# Shaping a nanobody against a TubC docking domain protein

Our target was a TubC N-terminal docking domain-containing protein from Aquabacterium sp., or possibly one domain of it. The site combined a loop near its N-terminus, two helical stretches and a short loop leading into the second.

Here is the target sequence: MDDFFALPAFKPQDALVNLRRQLRELKLTERAGGELVRFELAGDTVVELKAEADAIAARIARRPARTPEWDSRRIASSADLRAFADDAKKRVSRWAEDRD

And here is the starting nanobody: QVQLVESGGGSVQAGGSLRLSCAASGNLSSFDLLGWFRQAPGKEREGVAALIIVLRSAYYADSVKGRFTVSLDNAKNTVYLQMNSLKPEDTALYYCAAVRKFDNNTENWRGAVDYWGQGTQVTVSA

On the target, the loops contributed Phe5, Leu7 through Phe10, Ala76 and Ser77, and the helices Ala15, Asn18, Gln22, Ser78, Ala79, Leu81 and Arg82. Numbering runs sequentially along each chain, without an antibody scheme.

In each round, a script made substitutions in the best design so far, which we'll call the template. All structures and binding effects here were computed, and none was measured.

## 1. Glu107→Arg

The predicted effect of Glu107→Arg on affinity was detrimental. This CDR3 glutamate had only grazed the target's Phe5 and Ala6, and the variant could not be placed reliably, so the contacts did not explain the loss. The starting design remained the template.

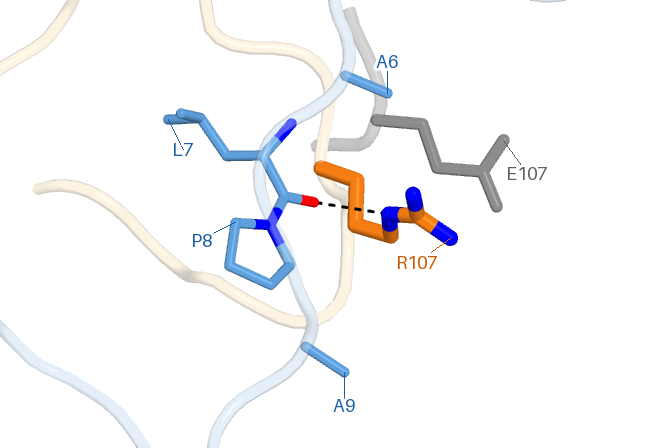
Glu107→Arg near target residues Ala6 through Ala9, with the old side chain gray, the new one orange and the target blue. Only one of the repeated predictions is pictured each time, with dashes for its possible hydrogen bonds; the text follows the consensus of the predictions, so the two can differ.

## 2. Leu55→Phe and Asp103→Ile

Carrying Leu55→Phe and Asp103→Ile, the binder was severely impaired in predicted binding relative to the template. Leu55 in CDR2 had rested against the target's Asn18 and Leu81, while Asp103 in CDR3 just brushed its Ser77. No dependable complex emerged. The ring may have been too bulky, but either substitution could have been responsible, and neither was kept.

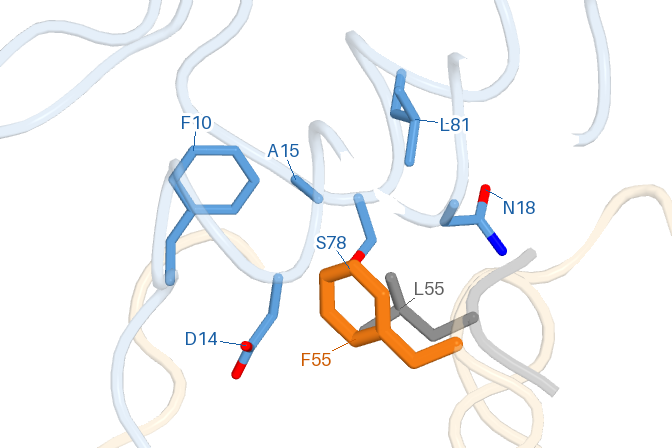
Leu55→Phe among the target's Ala15, Asn18, Ser78 and Leu81.

## 3. Ala50→Val

Introducing Ala50→Val decreased the computed affinity, so the template stood. In CDR2, the alanine's methyl group had nestled against the target's Phe5 and Leu7. Valine is also hydrophobic, but its branched side chain may have needed more room than was available. Its placement was too uncertain to confirm that.

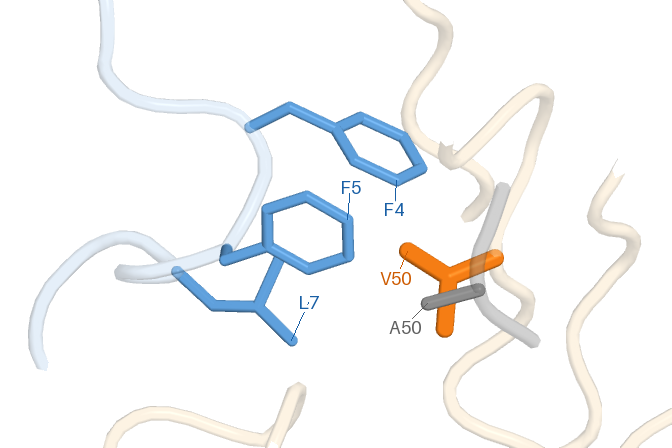
Ala50→Val beside the target's Phe4, Phe5 and Leu7.

## 4. Leu55→His and Trp109→Leu

Versus the template, Leu55→His with Trp109→Leu was predicted to bind far worse, and we dropped both. Two patches were involved: Leu55 had met the target's Asn18 and Leu81, and Trp109 in CDR3 had covered its Phe5 and Leu7. Histidine is more polar than leucine, and leucine smaller than tryptophan, so either might have cost hydrophobic contact. The resulting geometry was unresolved.

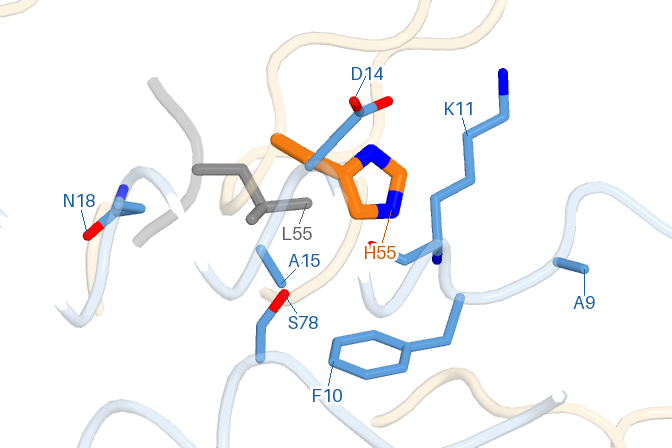
Leu55→His near the target's Asp14, Ala15, Asn18 and Ser78.

## 5. Phe31→Asp

For Phe31→Asp, the modelled effect on affinity was strongly detrimental, and the template stayed. This CDR1 residue had made a backbone hydrogen bond to the target's Arg82. You might expect an acid to suit a nearby arginine, yet no convincing arrangement appeared. Perhaps exchanging a hydrophobic side chain for a charged one unsettled the binder's loop.

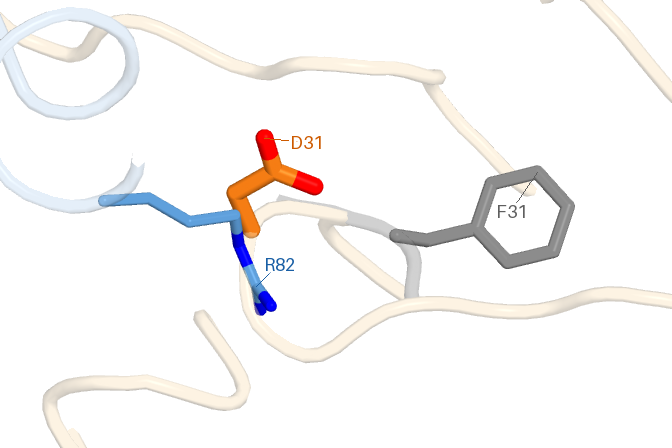
Phe31→Asp near the target's Arg82, with the variant laid onto the earlier pose.

## 6. Phe102→Arg

With Phe102→Arg, the binder's expected binding was greatly impaired, and the variant was discarded. Phe102 in CDR3 had leaned on the target's Leu7 and shared a backbone-to-backbone hydrogen bond with its Ala79. Lacking a trustworthy new structure, we can only infer that a long, charged side chain was unwelcome in those nonpolar surroundings.

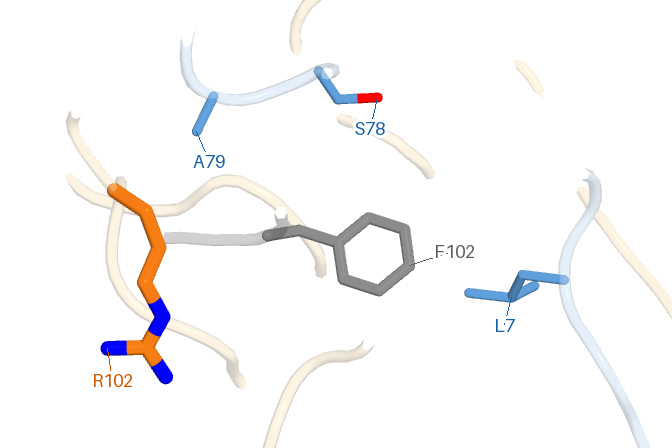
Phe102→Arg overlaid on the earlier pose, beside the target's Leu7, Ser78 and Ala79.

## 7. Leu55→Gly and Arg56→His

Introducing Leu55→Gly and Arg56→His into CDR2 sharply decreased predicted affinity. Arg56 had sat near the target's Arg21, so histidine could have eased a repulsion. Glycine, however, removed the side chain that had met the target's Asn18 and Leu81, and added flexibility. That cost may have dominated, though the pose was uncertain and the effects inseparable. Neither went forward.

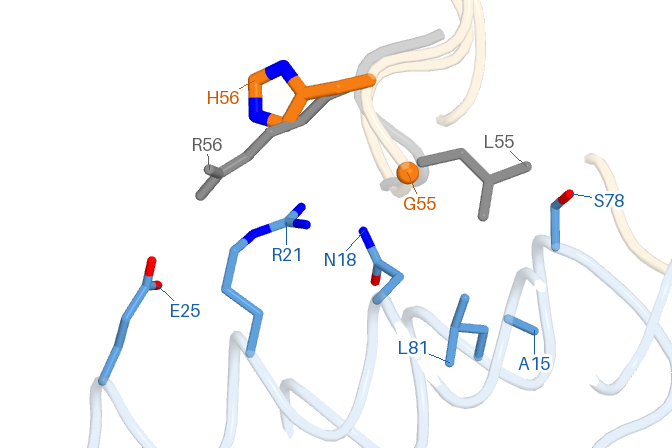
Leu55→Gly and Arg56→His overlaid on the earlier pose, near the target's Asn18, Arg21 and Leu81.

## 8. Asn104→Pro

Against the template, Asn104→Pro was computed to bind far worse and was set aside. This CDR3 asparagine had fitted against the target's Phe10 and Ser77 and hydrogen-bonded to both the backbone and side chain of its Ser78. Proline has no polar side chain and constrains the backbone, a plausible explanation, although no reliable pose was found.

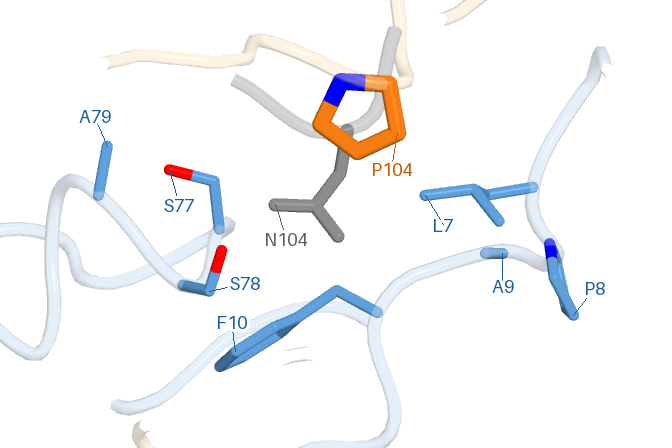
Asn104→Pro beside the target's Phe10, Ser77 and Ser78.

## 9. Asp32→Pro

The expected effect of Asp32→Pro on affinity was highly detrimental, leaving the template unchanged. Asp32 in CDR1 had contacted the target's Ala79 and formed a salt bridge with its Arg82. The variant's position was unclear, but proline cannot supply that negative charge, and it may also have distorted the loop.

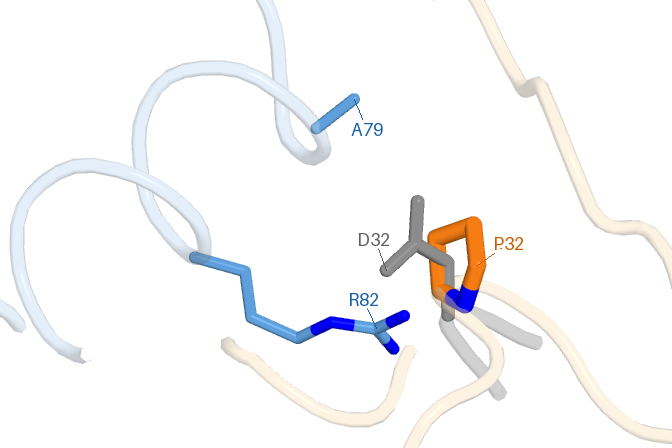
Asp32→Pro next to the target's Ala79 and Arg82.

## 10. Phe102→Pro

Carrying Phe102→Pro, the binder was essentially unchanged in predicted binding, so we retained the template. Where phenylalanine had engaged the target's Leu7 and Ala79, proline made no lasting contact, and the binder shifted.

In the new pose, the binder's Phe37 met the target's Phe4 and Phe5, and the binder's Ala50 also reached Phe4. Meanwhile, its Ala50 and Tyr59 left Phe5, and its Phe31 lost the hydrogen bond to the target's Arg82. The new hydrophobic contacts may have offset those losses. Notice that similar outcomes can conceal different interfaces.

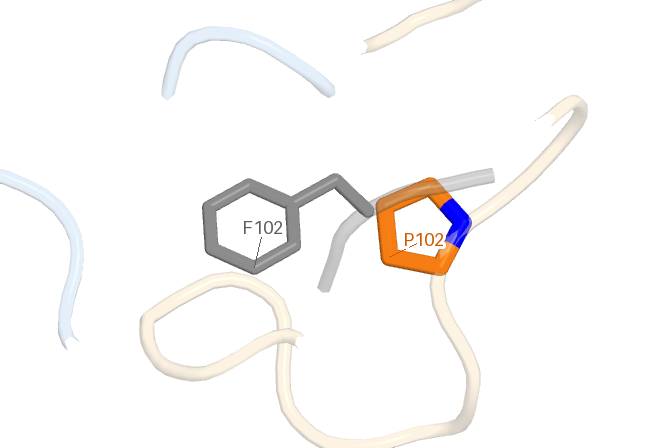
Phe102→Pro with the old binder laid onto the new pose and no target residue close enough to draw.

## 11. Val54→Phe

Introducing Val54→Phe greatly decreased the modelled affinity, and valine stayed. This CDR2 residue had tucked among the target's Ser78, Leu81 and Arg82, with a backbone hydrogen bond to the target's Asn18. An aromatic ring probably overfilled that space, though the variant gave no firm structure to check.

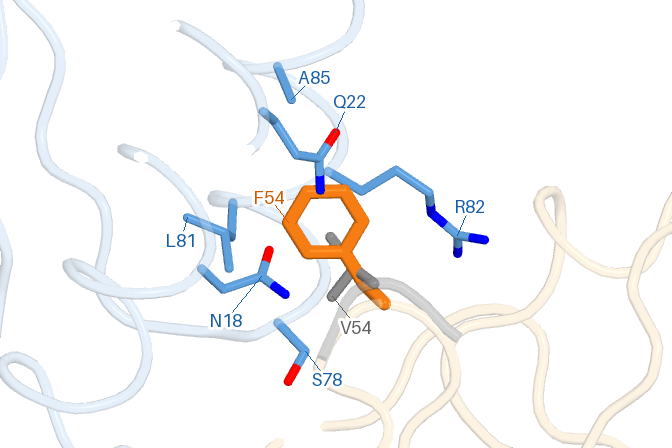
Val54→Phe among the target's Asn18, Ser78, Leu81 and Arg82.

## 12. Leu55→Phe and Arg56→Tyr

Compared with the template, Leu55→Phe with Arg56→Tyr was predicted to bind worse and was not adopted. Tyrosine removed the positive charge near the target's Arg21, while phenylalanine replaced the leucine against its Asn18 and Leu81. The new contacts were uncertain. Every variant lacking Leu55 had now lost ground, suggesting that leucine fitted well, but it was never changed alone.

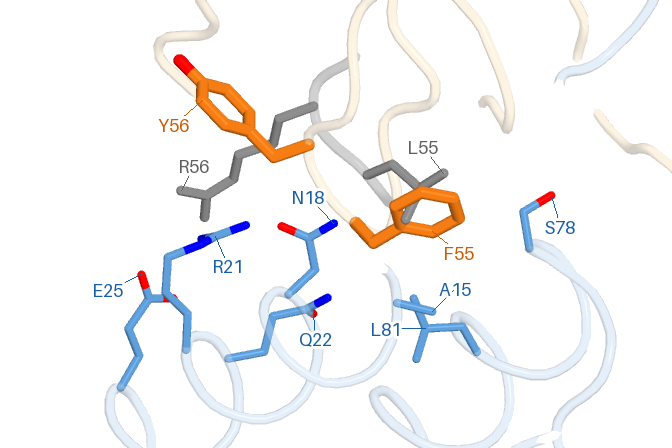
Leu55→Phe and Arg56→Tyr near the target's Asn18, Arg21, Glu25 and Leu81.

## 13. Ser30→Thr and Asn104→Tyr

Together, Ser30→Thr and Asn104→Tyr had a strongly detrimental effect on computed affinity, and both were dropped. Ser30 in CDR1 had scarcely reached the target's Arg82, whereas Asn104 had held the hydrogen bonds to its Ser78. Bulky tyrosine was therefore the likelier cause, but a paired substitution without a credible pose could not establish that.

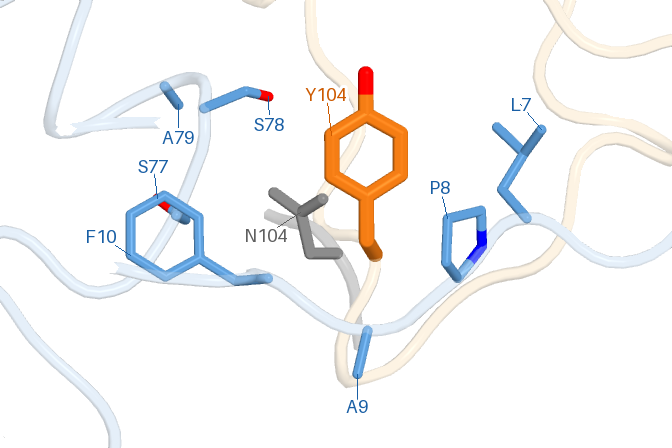
Asn104→Tyr beside the target's Phe10, Ser77 and Ser78.

## 14. Asn104→Asp

Carrying Asn104→Asp, the binder was improved in predicted binding and became the new template. Aspartate, nearly the same shape as asparagine, preserved the contacts with the target's Phe10 and Ser77 and the hydrogen bonds to its Ser78, and now also sat snugly against that serine. Ser78 lay at the start of a helix, where exposed backbone amides often favor a negative charge. That may explain the gain.

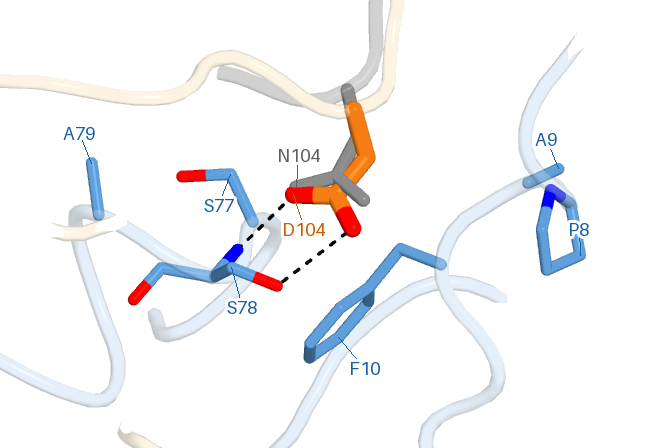
Asn104→Asp with the target's Phe10, Ser77, Ser78 and Ala79.

## 15. Phe31→Ile and Arg56→Lys

Introducing Phe31→Ile and Arg56→Lys greatly increased predicted affinity, and both joined Asp104 in the template. Previously, Phe31 had made its backbone hydrogen bond to the target's Arg82, and Arg56 had pressed against the target's like-charged Arg21. Neither replacement kept a persistent target contact.

How could losing contacts help? Lysine, though still positive, may have relieved repulsion by staying clear of Arg21, while isoleucine may have suited CDR1 and kept it hydrophobic. We cannot credit either alone.

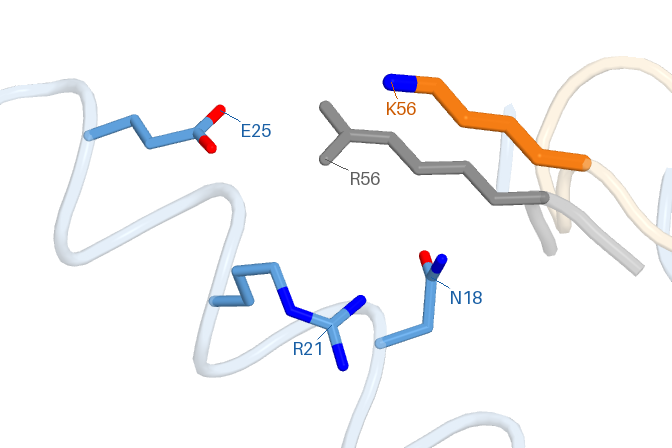
Arg56→Lys near the target's Asn18, Arg21 and Glu25.

## 16. Asn105→Arg

Versus this updated template, Asn105→Arg was expected to bind far worse and was rejected. In the template, this CDR3 asparagine had hydrogen-bonded to the backbone of the target's Phe10. Arginine can donate hydrogen bonds too, but was perhaps too long to reproduce that geometry. Where it would sit remained unsettled.

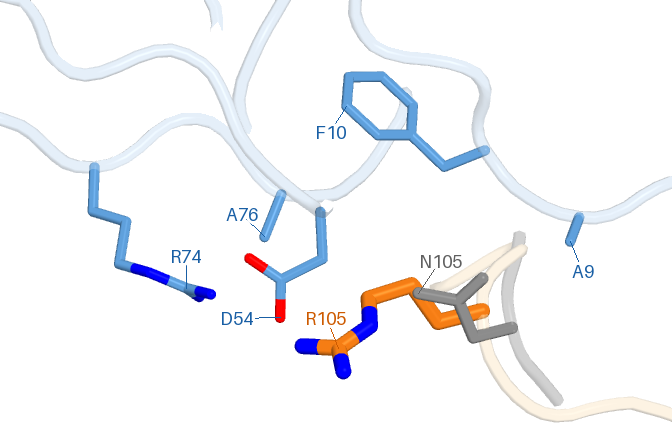
Asn105→Arg near the target's Ala9, Phe10, Asp54, Arg74 and Ala76.

## 17. Lys101→Asp

The predicted effect of Lys101→Asp on affinity was beneficial, and we kept it. This CDR3 lysine had only skimmed the target's Ala79 and Arg82, whereas aspartate formed a salt bridge with that arginine. Reversing the charge probably turned an unfavorable neighbor into an attractive one.

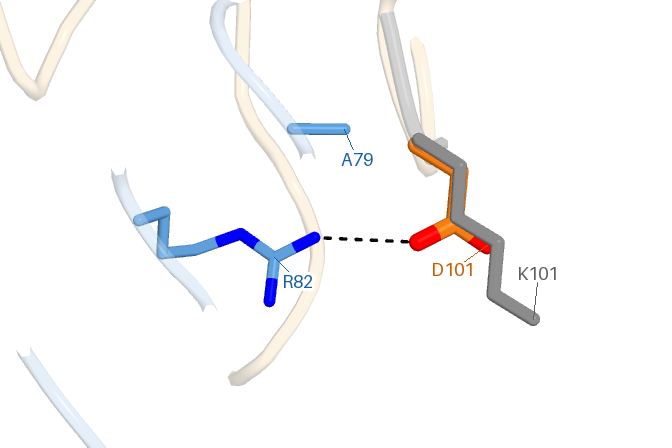
Lys101→Asp beside the target's Ala79 and Arg82.

## The resulting design and its lessons

The best design overall combined Phe31→Ile, Arg56→Lys, Lys101→Asp and Asn104→Asp. It was predicted to bind far better than the starting nanobody, with a confidently modelled interface.

Here is its sequence: QVQLVESGGGSVQAGGSLRLSCAASGNLSSIDLLGWFRQAPGKEREGVAALIIVLKSAYYADSVKGRFTVSLDNAKNTVYLQMNSLKPEDTALYYCAAVRDFDDNTENWRGAVDYWGQGTQVTVSA

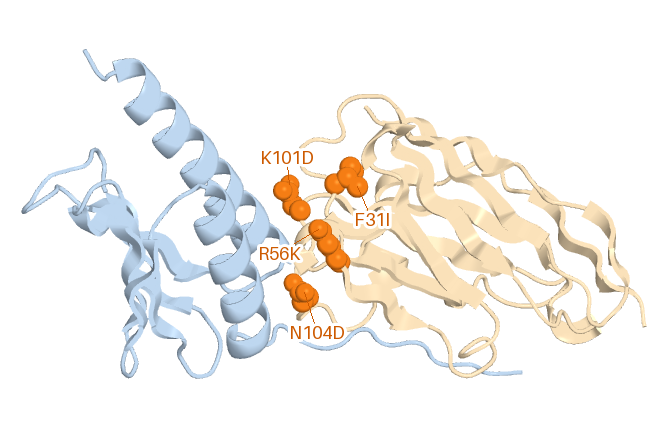
The whole final complex, with the target pale blue, the binder pale orange and side chains that differ from the start as orange spheres.

So what did this target want? The predictions favored hydrophobic cover for its Phe5, Leu7 and Pro8, supplied by the binder's small Ala50 and Ala61 and aromatic Tyr59, Phe102 and Trp109. Phe102 could give way to proline with a shifted pose, but not to arginine. Against the target's Asn18 and Leu81, they favored the moderately sized aliphatic Val54 and, less certainly, Leu55.

For polar contacts, they favored short side chains on the binder: Asp32 and Asp101 for the target's Arg82, Asp104 for its Ser78, and Asn105 for its Phe10 backbone. The binder's Ile31 and Lys56 were favored as a pair, despite making no steady contact.

The changes to avoid in the binder, as far as these predictions went, were extra bulk at 50 or 54, proline at 32 or 104, aspartate at 31, and arginine at 102, 105 or 107. The favored design preserved the hydrophobic fit and placed its acids where the target offered a positive charge or a hydrogen-bond donor within reach.